# Designing a minibinder against CdiI

The target is CdiI from Pseudomonas: MKIRRSIEKRMKDLEGSGRGCFYEREEEGQILFSTHLEEGRLDIYINGFAFGVEGRMRKLLFSEVVRIVSHLSIEMFSSAGDQGDLDFYVPLDVECESLNVTLSVPFLAYSNIMNILLGLREDWIKRDYSDG

The starting minibinder is: SDELIEIVKRLIDFLEENRGEDDKIVDAVIKYLKAVLESDDPEDKFFDVVQVLRAALFLRDYISEEIAEGIGEYIDELEEALQ

A model of the two together, with the target as the first chain:
């Protein structure tokens, strides 16, 4: 199964900036992309993601996700530019039926990580309907 | 690398020519791009430049359509040059 080119490009962009590793693996049990969070790491799969510190990773499937919510604001962006410091973290909320999760994502990876998760979820869910 | 530097210089000119009054996002982008060009090793920062531009587009409801479209075109140009 092939990842959409726009998603692959975002993973490669992050890898080029030193903000992740793209493994180019499309099997369900294999890490496709890995990046760090403020505490721990984020491992992205074709069908979900795992996050946390080594020995305490939690995995969520895209089928369990209701929505993914951005908290990037004008104030954060403007303040960072004024001080010239782009090394800060922005919350990314993942809402599931039974729980909510907050990923603390580096600003310089935020837009790409958000769009990677959204795009992979969209493509995974559509695949189920198409087979149906 | 000289291609990437020229692209960023043109982007700065574009943003400065088209920015509106009190445009906080555009001002922050311009300041960052100038800092990249003034750094000791700007070539290490061009992937980060793309990330900053994508973050600005994530907030595109707060910038003009002309600027948002231009930023998108410059992202494409930068990514092509980074291949």
């Amino acid at each position: 199964m092939k990842i959409r080119r726009s998603i692959e490009k975002r993973m490669k962009d992050l890898e080029g900036s030193g903000r992740g590793c793209f493994y180019e693996r499309e099997e369900e049990g294999q890490i496709l992309f890995s990046t760090h969070l403020e505490e721990g790491r984020l491992d992205i799969y074709i069908n979900g993601f795992a996050f946390g510190v080594e020995g305490r990773m939690r995995k969520l499937l895209f089928s369990e996700v209701v929505r993914i919510v951005s908290h990037l604001s004008i104030e954060m962006f403007s303040s960072a530019g004024d001080q010239g410091d782009l090394d800060f973290y922005v919350p990314l909320d993942v809402e599931c039926e039974s729980l909510n999760v907050t990923l603390s994502v580096p600003f310089l990876a935020y837009s790409n990580i958000m769009n990677i998760l959204l795009g992979l979820r969209e493509d995974w869910i559509k695949r189920d309907y198409s087979d149906g | 690398s000289d291609e990437l530097i020229e692209i960023v210089k043109r982007l700065i000119d574009f943003l400065e020519e088209n920015r509106g009054e009190d445009d906080k996002i555009v001002d922050a982008v311009i300041k960052y791009l100038k800092a990249v060009l003034e750094s000791d090793d700007p070539e290490d920062k061009f992937f980060d430049v793309v990330q900053v531009l994508r973050a600005a587009l994530f907030l595109r409801d707060y910038i003009s359509e002309e600027i948002a479209e231009g930023i998108g075109e410059y992202i494409d140009e930068l990514e092509e040059a980074l291949q």

Every structure and outcome here comes from computation, not from laboratory measurement.

## 1. L59->V

True or false: compared with the starting binder, our first baseline, L59->V changes predicted binding very little.

False; predicted binding deteriorates. On the binder's third helix, L59 rests against target L72, S73 and F77. Valine loses S73, which suggests it is too short to fill this site.

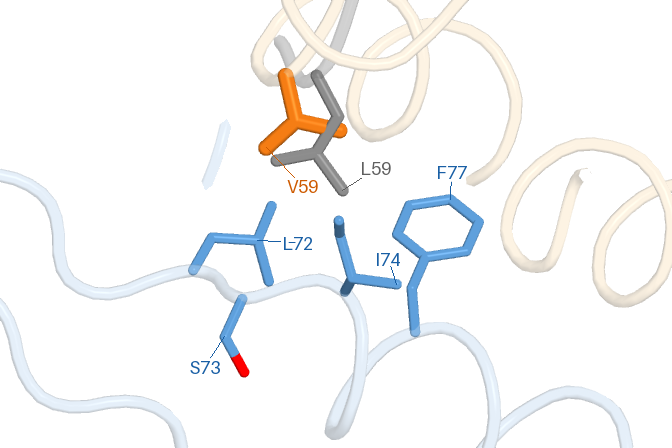
L59->V, with the old side chain gray, the new one orange, and target L72, S73, I74 and F77 blue. In every panel, a dashed line is a polar contact in that particular model; the text follows the consensus of the predictions, so the two can differ.

## 2. K24->L + A28->S + F47->K + F58->R

We need a binder at least as good as the baseline. Does K24->L + A28->S + F47->K + F58->R clear that bar?

No, its predicted binding falls far short. In the baseline, K24 grazes target S78, A28 meets F77, F47 covers G16 and S17, and F58 lies against S70, L72 and M114. The variant cannot be placed reliably. Trading aromatic rings for charges may spoil the packing, but no single substitution can be blamed.

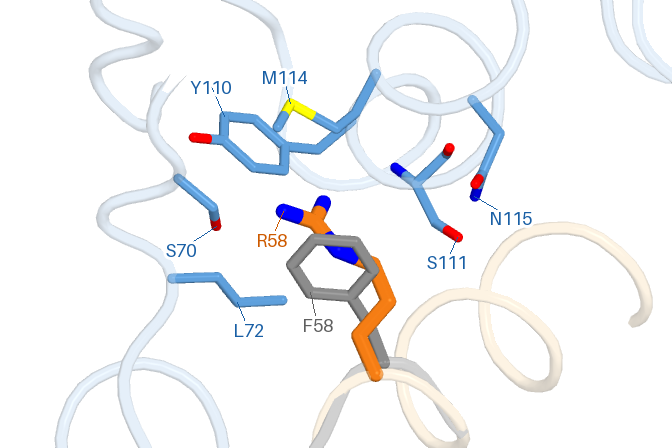
F58->R, overlaid on the baseline pose near target S70, L72 and M114.

## 3. V52->Q

How does V52->Q compare with the baseline in predicted affinity?

It trails by a wide margin. Binder V52, on helix 3, touches the ring of target F77. The glutamine variant has no dependable binding pose, plausibly because a polar amide is costly to bury there.

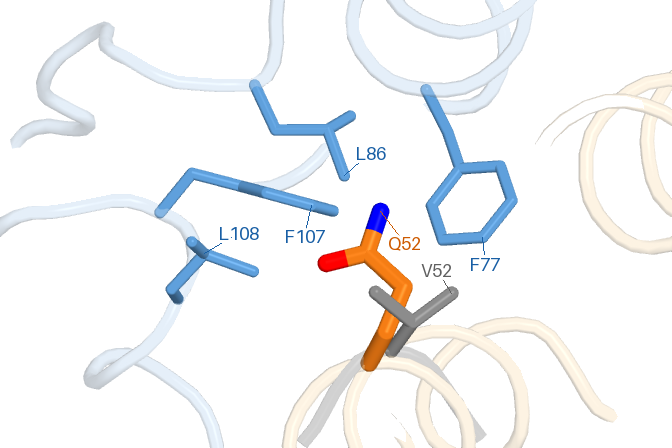
V52->Q, overlaid on the baseline pose near target F77, L86, F107 and L108.

## 4. A28->K

Does A28->K reduce binding to the target?

No, predicted binding holds. On binder helix 2, alanine contacts only target F77. Lysine also reaches S78 and A80, hydrogen-bonds to the A80 backbone and forms a salt bridge with D82. These additions bring no clear gain, so the baseline keeps alanine.

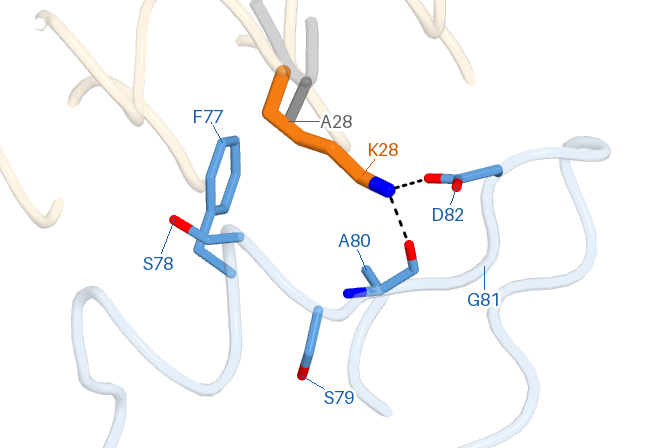
A28->K beside target F77, S78, A80 and D82.

## 5. L59->Y

True or false: L59->Y makes little difference to binding.

False; predicted binding deteriorates sharply. Leucine's fit against target L72, S73 and F77 gives way to an uncertain pose. Tyrosine may be too bulky for a site where valine seems too small.

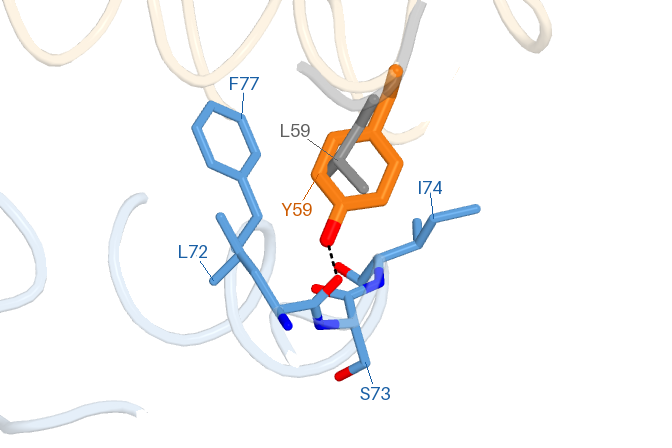
L59->Y with target L72, S73, I74 and F77.

## 6. I25->T + V29->H + D48->A + A55->I

Is I25->T + V29->H + D48->A + A55->I at least as good as the baseline?

No, it is predicted to fall short. Binder I25, V29 and A55 originally surround target F77, while D48 pairs with target R19. No trustworthy pose emerges for the variant. Added polarity, crowding around the ring or the missing charge could each contribute.

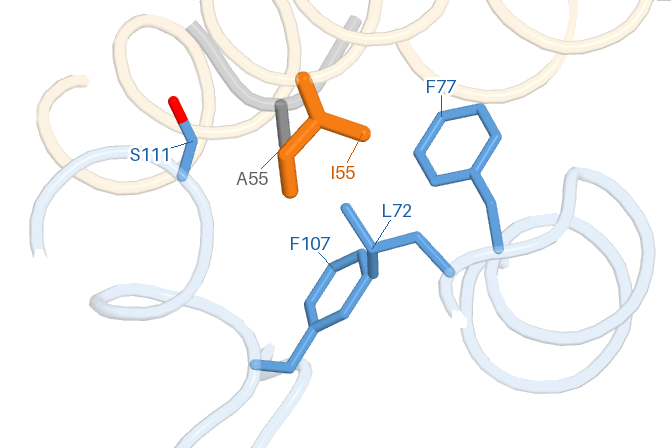
A55->I with target L72, F77, F107 and S111.

## 7. K24->E + Q51->S + L59->K + E79->Y

Where does K24->E + Q51->S + L59->K + E79->Y stand against the baseline?

Its predicted affinity is lower, and its placement is unclear. In the baseline, K24 skims target S78, Q51 hydrogen-bonds to N112, L59 sits against L72, S73 and F77, and E79 touches K9. Putting a charge in leucine's largely nonpolar site is one possible cause, but this design does not isolate it.

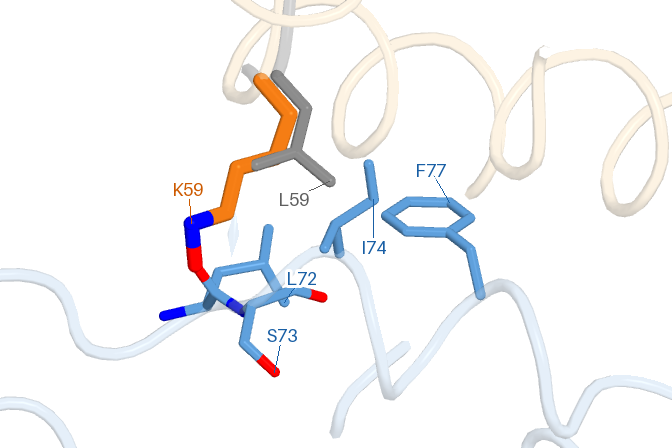
L59->K with target L72, S73, I74 and F77.

## 8. L59->P

Does L59->P weaken binding?

Yes, the prediction is weaker binding. Where leucine meets target L72, S73 and F77, proline makes no lasting contact. It has less reach and, lacking a backbone amide hydrogen, may also distort binder helix 3.

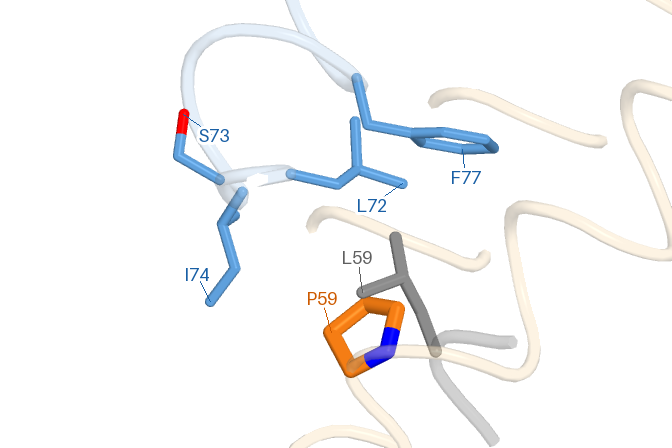
L59->P with target L72, S73, I74 and F77.

## 9. A28->L

True or false: A28->L leaves predicted binding about where it is.

True. Leucine keeps alanine's contact with target F77 and adds S78 and G81. As with lysine, this position seems to have room for a larger side chain without rewarding it. The starting binder remains the baseline.

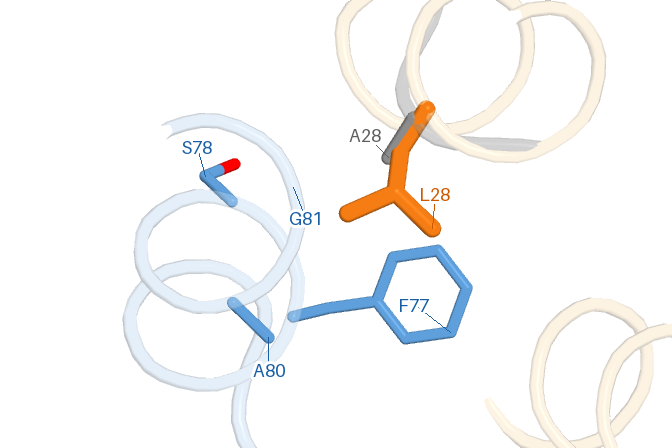
A28->L beside target F77, S78, A80 and G81.

## 10. Y32->L

Does Y32->L meet the standard set by the baseline?

Yes, and it surpasses it in predicted binding. On binder helix 2, tyrosine touches only target L86. Leucine also settles against G81 and G84, and binder V52 now reaches target L86. Glycines leave the backbone accessible, and the smaller leucine may fit that surface more closely. This design becomes the baseline.

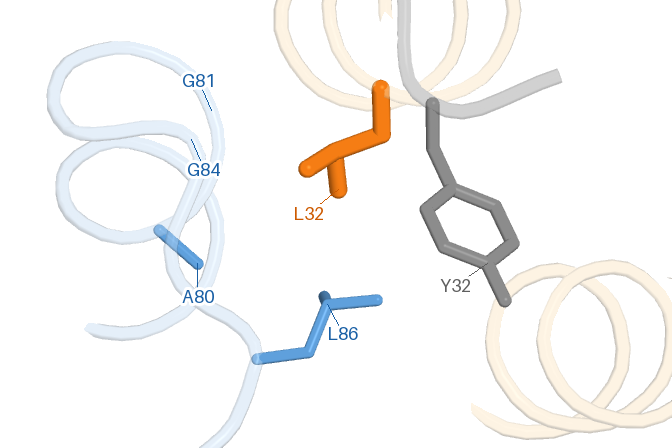
Y32->L beside target A80, G81, G84 and L86.

## 11. R54->D

How does the affinity of R54->D compare with that of the new baseline?

It is predicted to be higher. In that baseline, R54 on binder helix 3 sits near the positive charges of target K9 and R10. Aspartate instead forms a salt bridge with R10 and hydrogen-bonds to S111, while binder F47 gains contact with target G16. Turning repulsion into attraction probably explains the gain, and R54->D is carried forward with Y32->L.

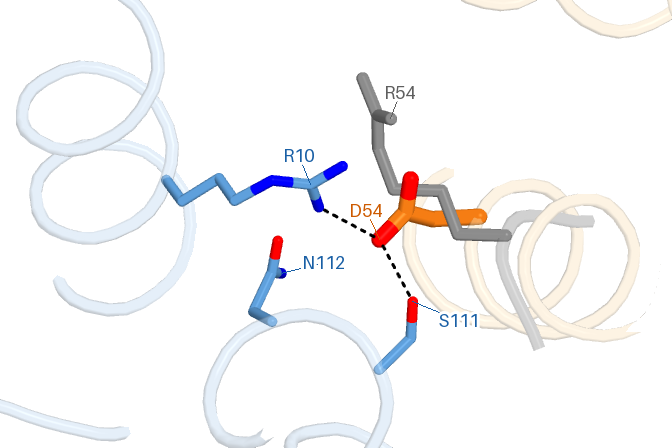
R54->D beside target R10, S111 and N112.

## 12. V52->I

Does V52->I reduce binding to the target?

Yes, it reduces predicted binding. Valine and isoleucine both touch target F77 and L86, so the contacts do not explain the loss. The baseline is unchanged.

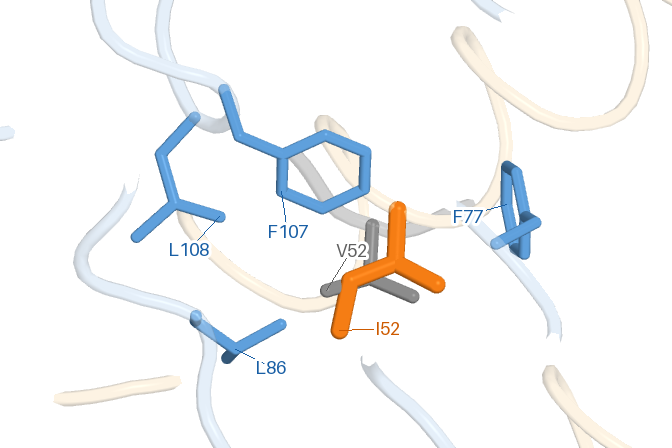
V52->I among target F77, L86, F107 and L108.

## 13. I25->T

True or false: I25->T has little effect on binding.

False; predicted binding drops steeply. On binder helix 2, isoleucine spans target I74 and F77, whereas threonine holds only I74. Elsewhere, binder V52 loses target F77, K24 loses I74 and F47 loses G16, and new contacts from binder L32 and L59 do not compensate. A larger, nonpolar side chain here seems to help seat the whole interface.

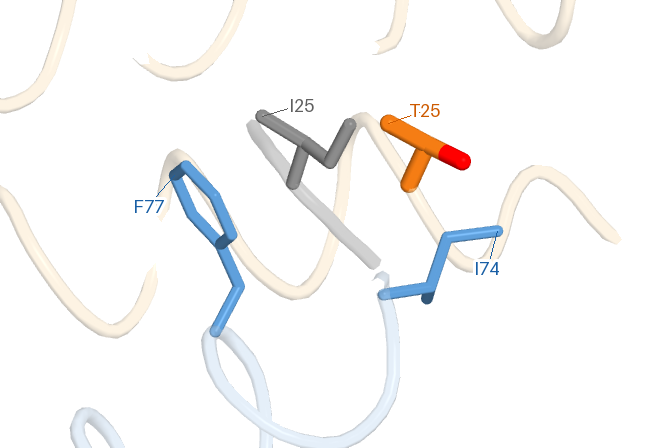
I25->T beside target I74 and F77.

## 14. I5->E + I25->L + D48->K + V52->I

We want to match the baseline or better. Does I5->E + I25->L + D48->K + V52->I manage that?

Yes, it is predicted to bind better, and it becomes the baseline. Binder position 5, on helix 1, stays out of the interface, and L25 preserves the contacts with target I74 and F77. K48 gives up aspartate's salt bridge to target R19, keeps L108 and adds L86, while binder D44 takes over the bridge. I52 retains target L86 but leaves F77.

No single substitution earns the credit. V52->I is unfavorable alone, so its companions may either outweigh it or change how it fits.

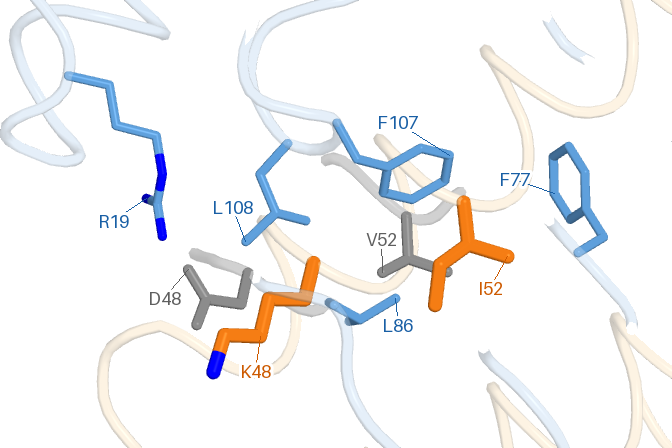
V52->I + D48->K with target R19, F77, L86 and L108.

## 15. V29->I

How does V29->I measure up in predicted affinity?

It matches the baseline closely. Valine, on binder helix 2, leans on target F77, while isoleucine only brushes it. The looser contact appears tolerable, but the baseline keeps valine.

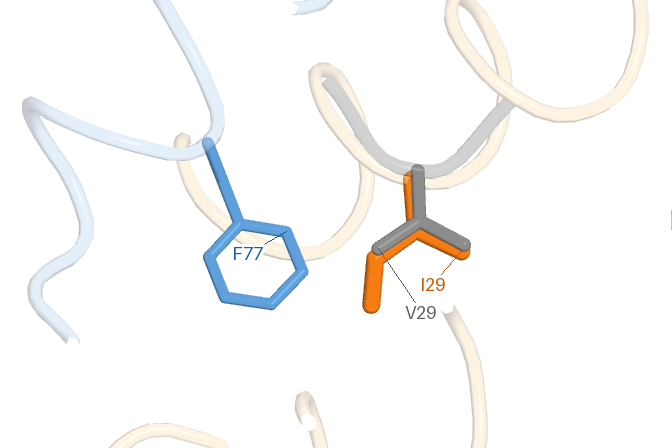
V29->I beside target F77.

## 16. F58->L

Does F58->L cost any binding?

No, predicted binding holds. On binder helix 3, leucine keeps phenylalanine's contacts with target L72, S111 and M114 and trades S70 for Y110, though binder Q51 loses its hydrogen bond to S111. Nonpolar bulk seems sufficient without an aromatic ring. The substitution is not carried forward.

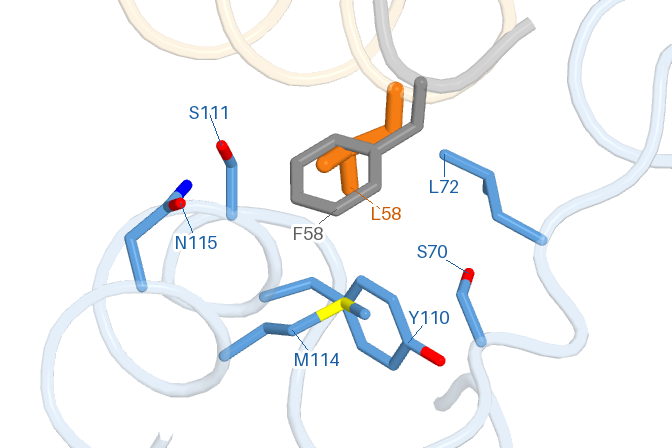
F58->L among target S70, L72, Y110, S111 and M114.

## 17. R19->K

True or false: R19->K in the binder changes predicted binding very little.

True. This position lies in a binder loop, where neither arginine nor lysine makes sustained contact with the target. The baseline stands.

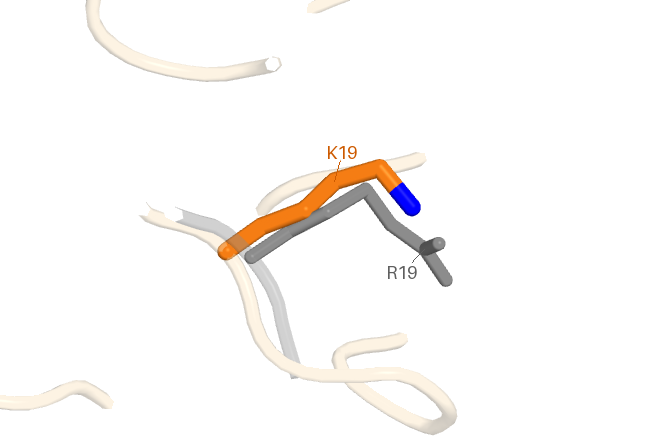
R19->K in the binder, with no target residue close enough to draw.

## What the predictions favor

The best binder is design 14, which carries I5->E + I25->L + Y32->L + D48->K + V52->I + R54->D. It is predicted to bind far better than the start, with a confidently modelled interface.

Its sequence is: SDELEEIVKRLIDFLEENRGEDDKLVDAVIKLLKAVLESDDPEDKFFKVVQILDAALFLRDYISEEIAEGIGEYIDELEEALQ

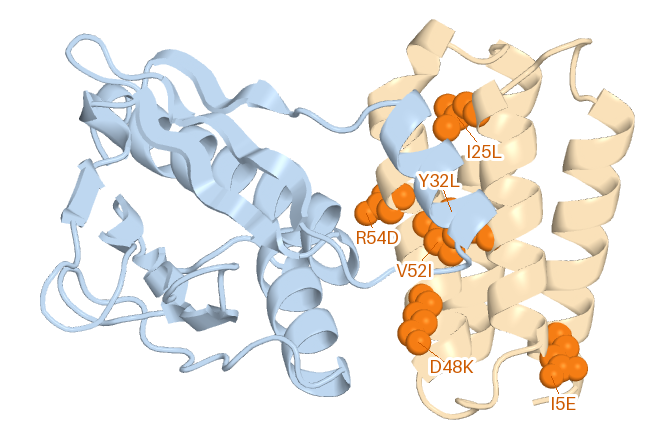
The final complex, with the target pale blue, the binder pale orange and side chains that differ from the start as orange spheres.

The predictions favor a nonpolar face on binder helices 2 and 3, with L25, A28, V29, A56 and L59 gathered around target F77. Position 25 suits isoleucine or, as in the final combination, leucine. At 59, leucine outperforms valine, tyrosine and proline. Nearby, leucine is preferred to tyrosine at 32, against target G81 and L86. Position 52 suits valine, with isoleucine succeeding only alongside other substitutions, and 58 accepts phenylalanine or leucine against target L72 and M114.

Around this core, the predictions favor complementary polar groups. Binder D54 pairs with target R10, D44 with R19, E79 with K9 and K31 with D82, while Q51 hydrogen-bonds to target S111 and N112. Of these, only aspartate at 54 has its benefit isolated by a single substitution.

They argue against polar side chains at binder positions 25 and 52, a marked change of size or shape at 59, and a positive charge at 54. Enlarging position 28 adds contacts but brings no clear gain in predicted affinity.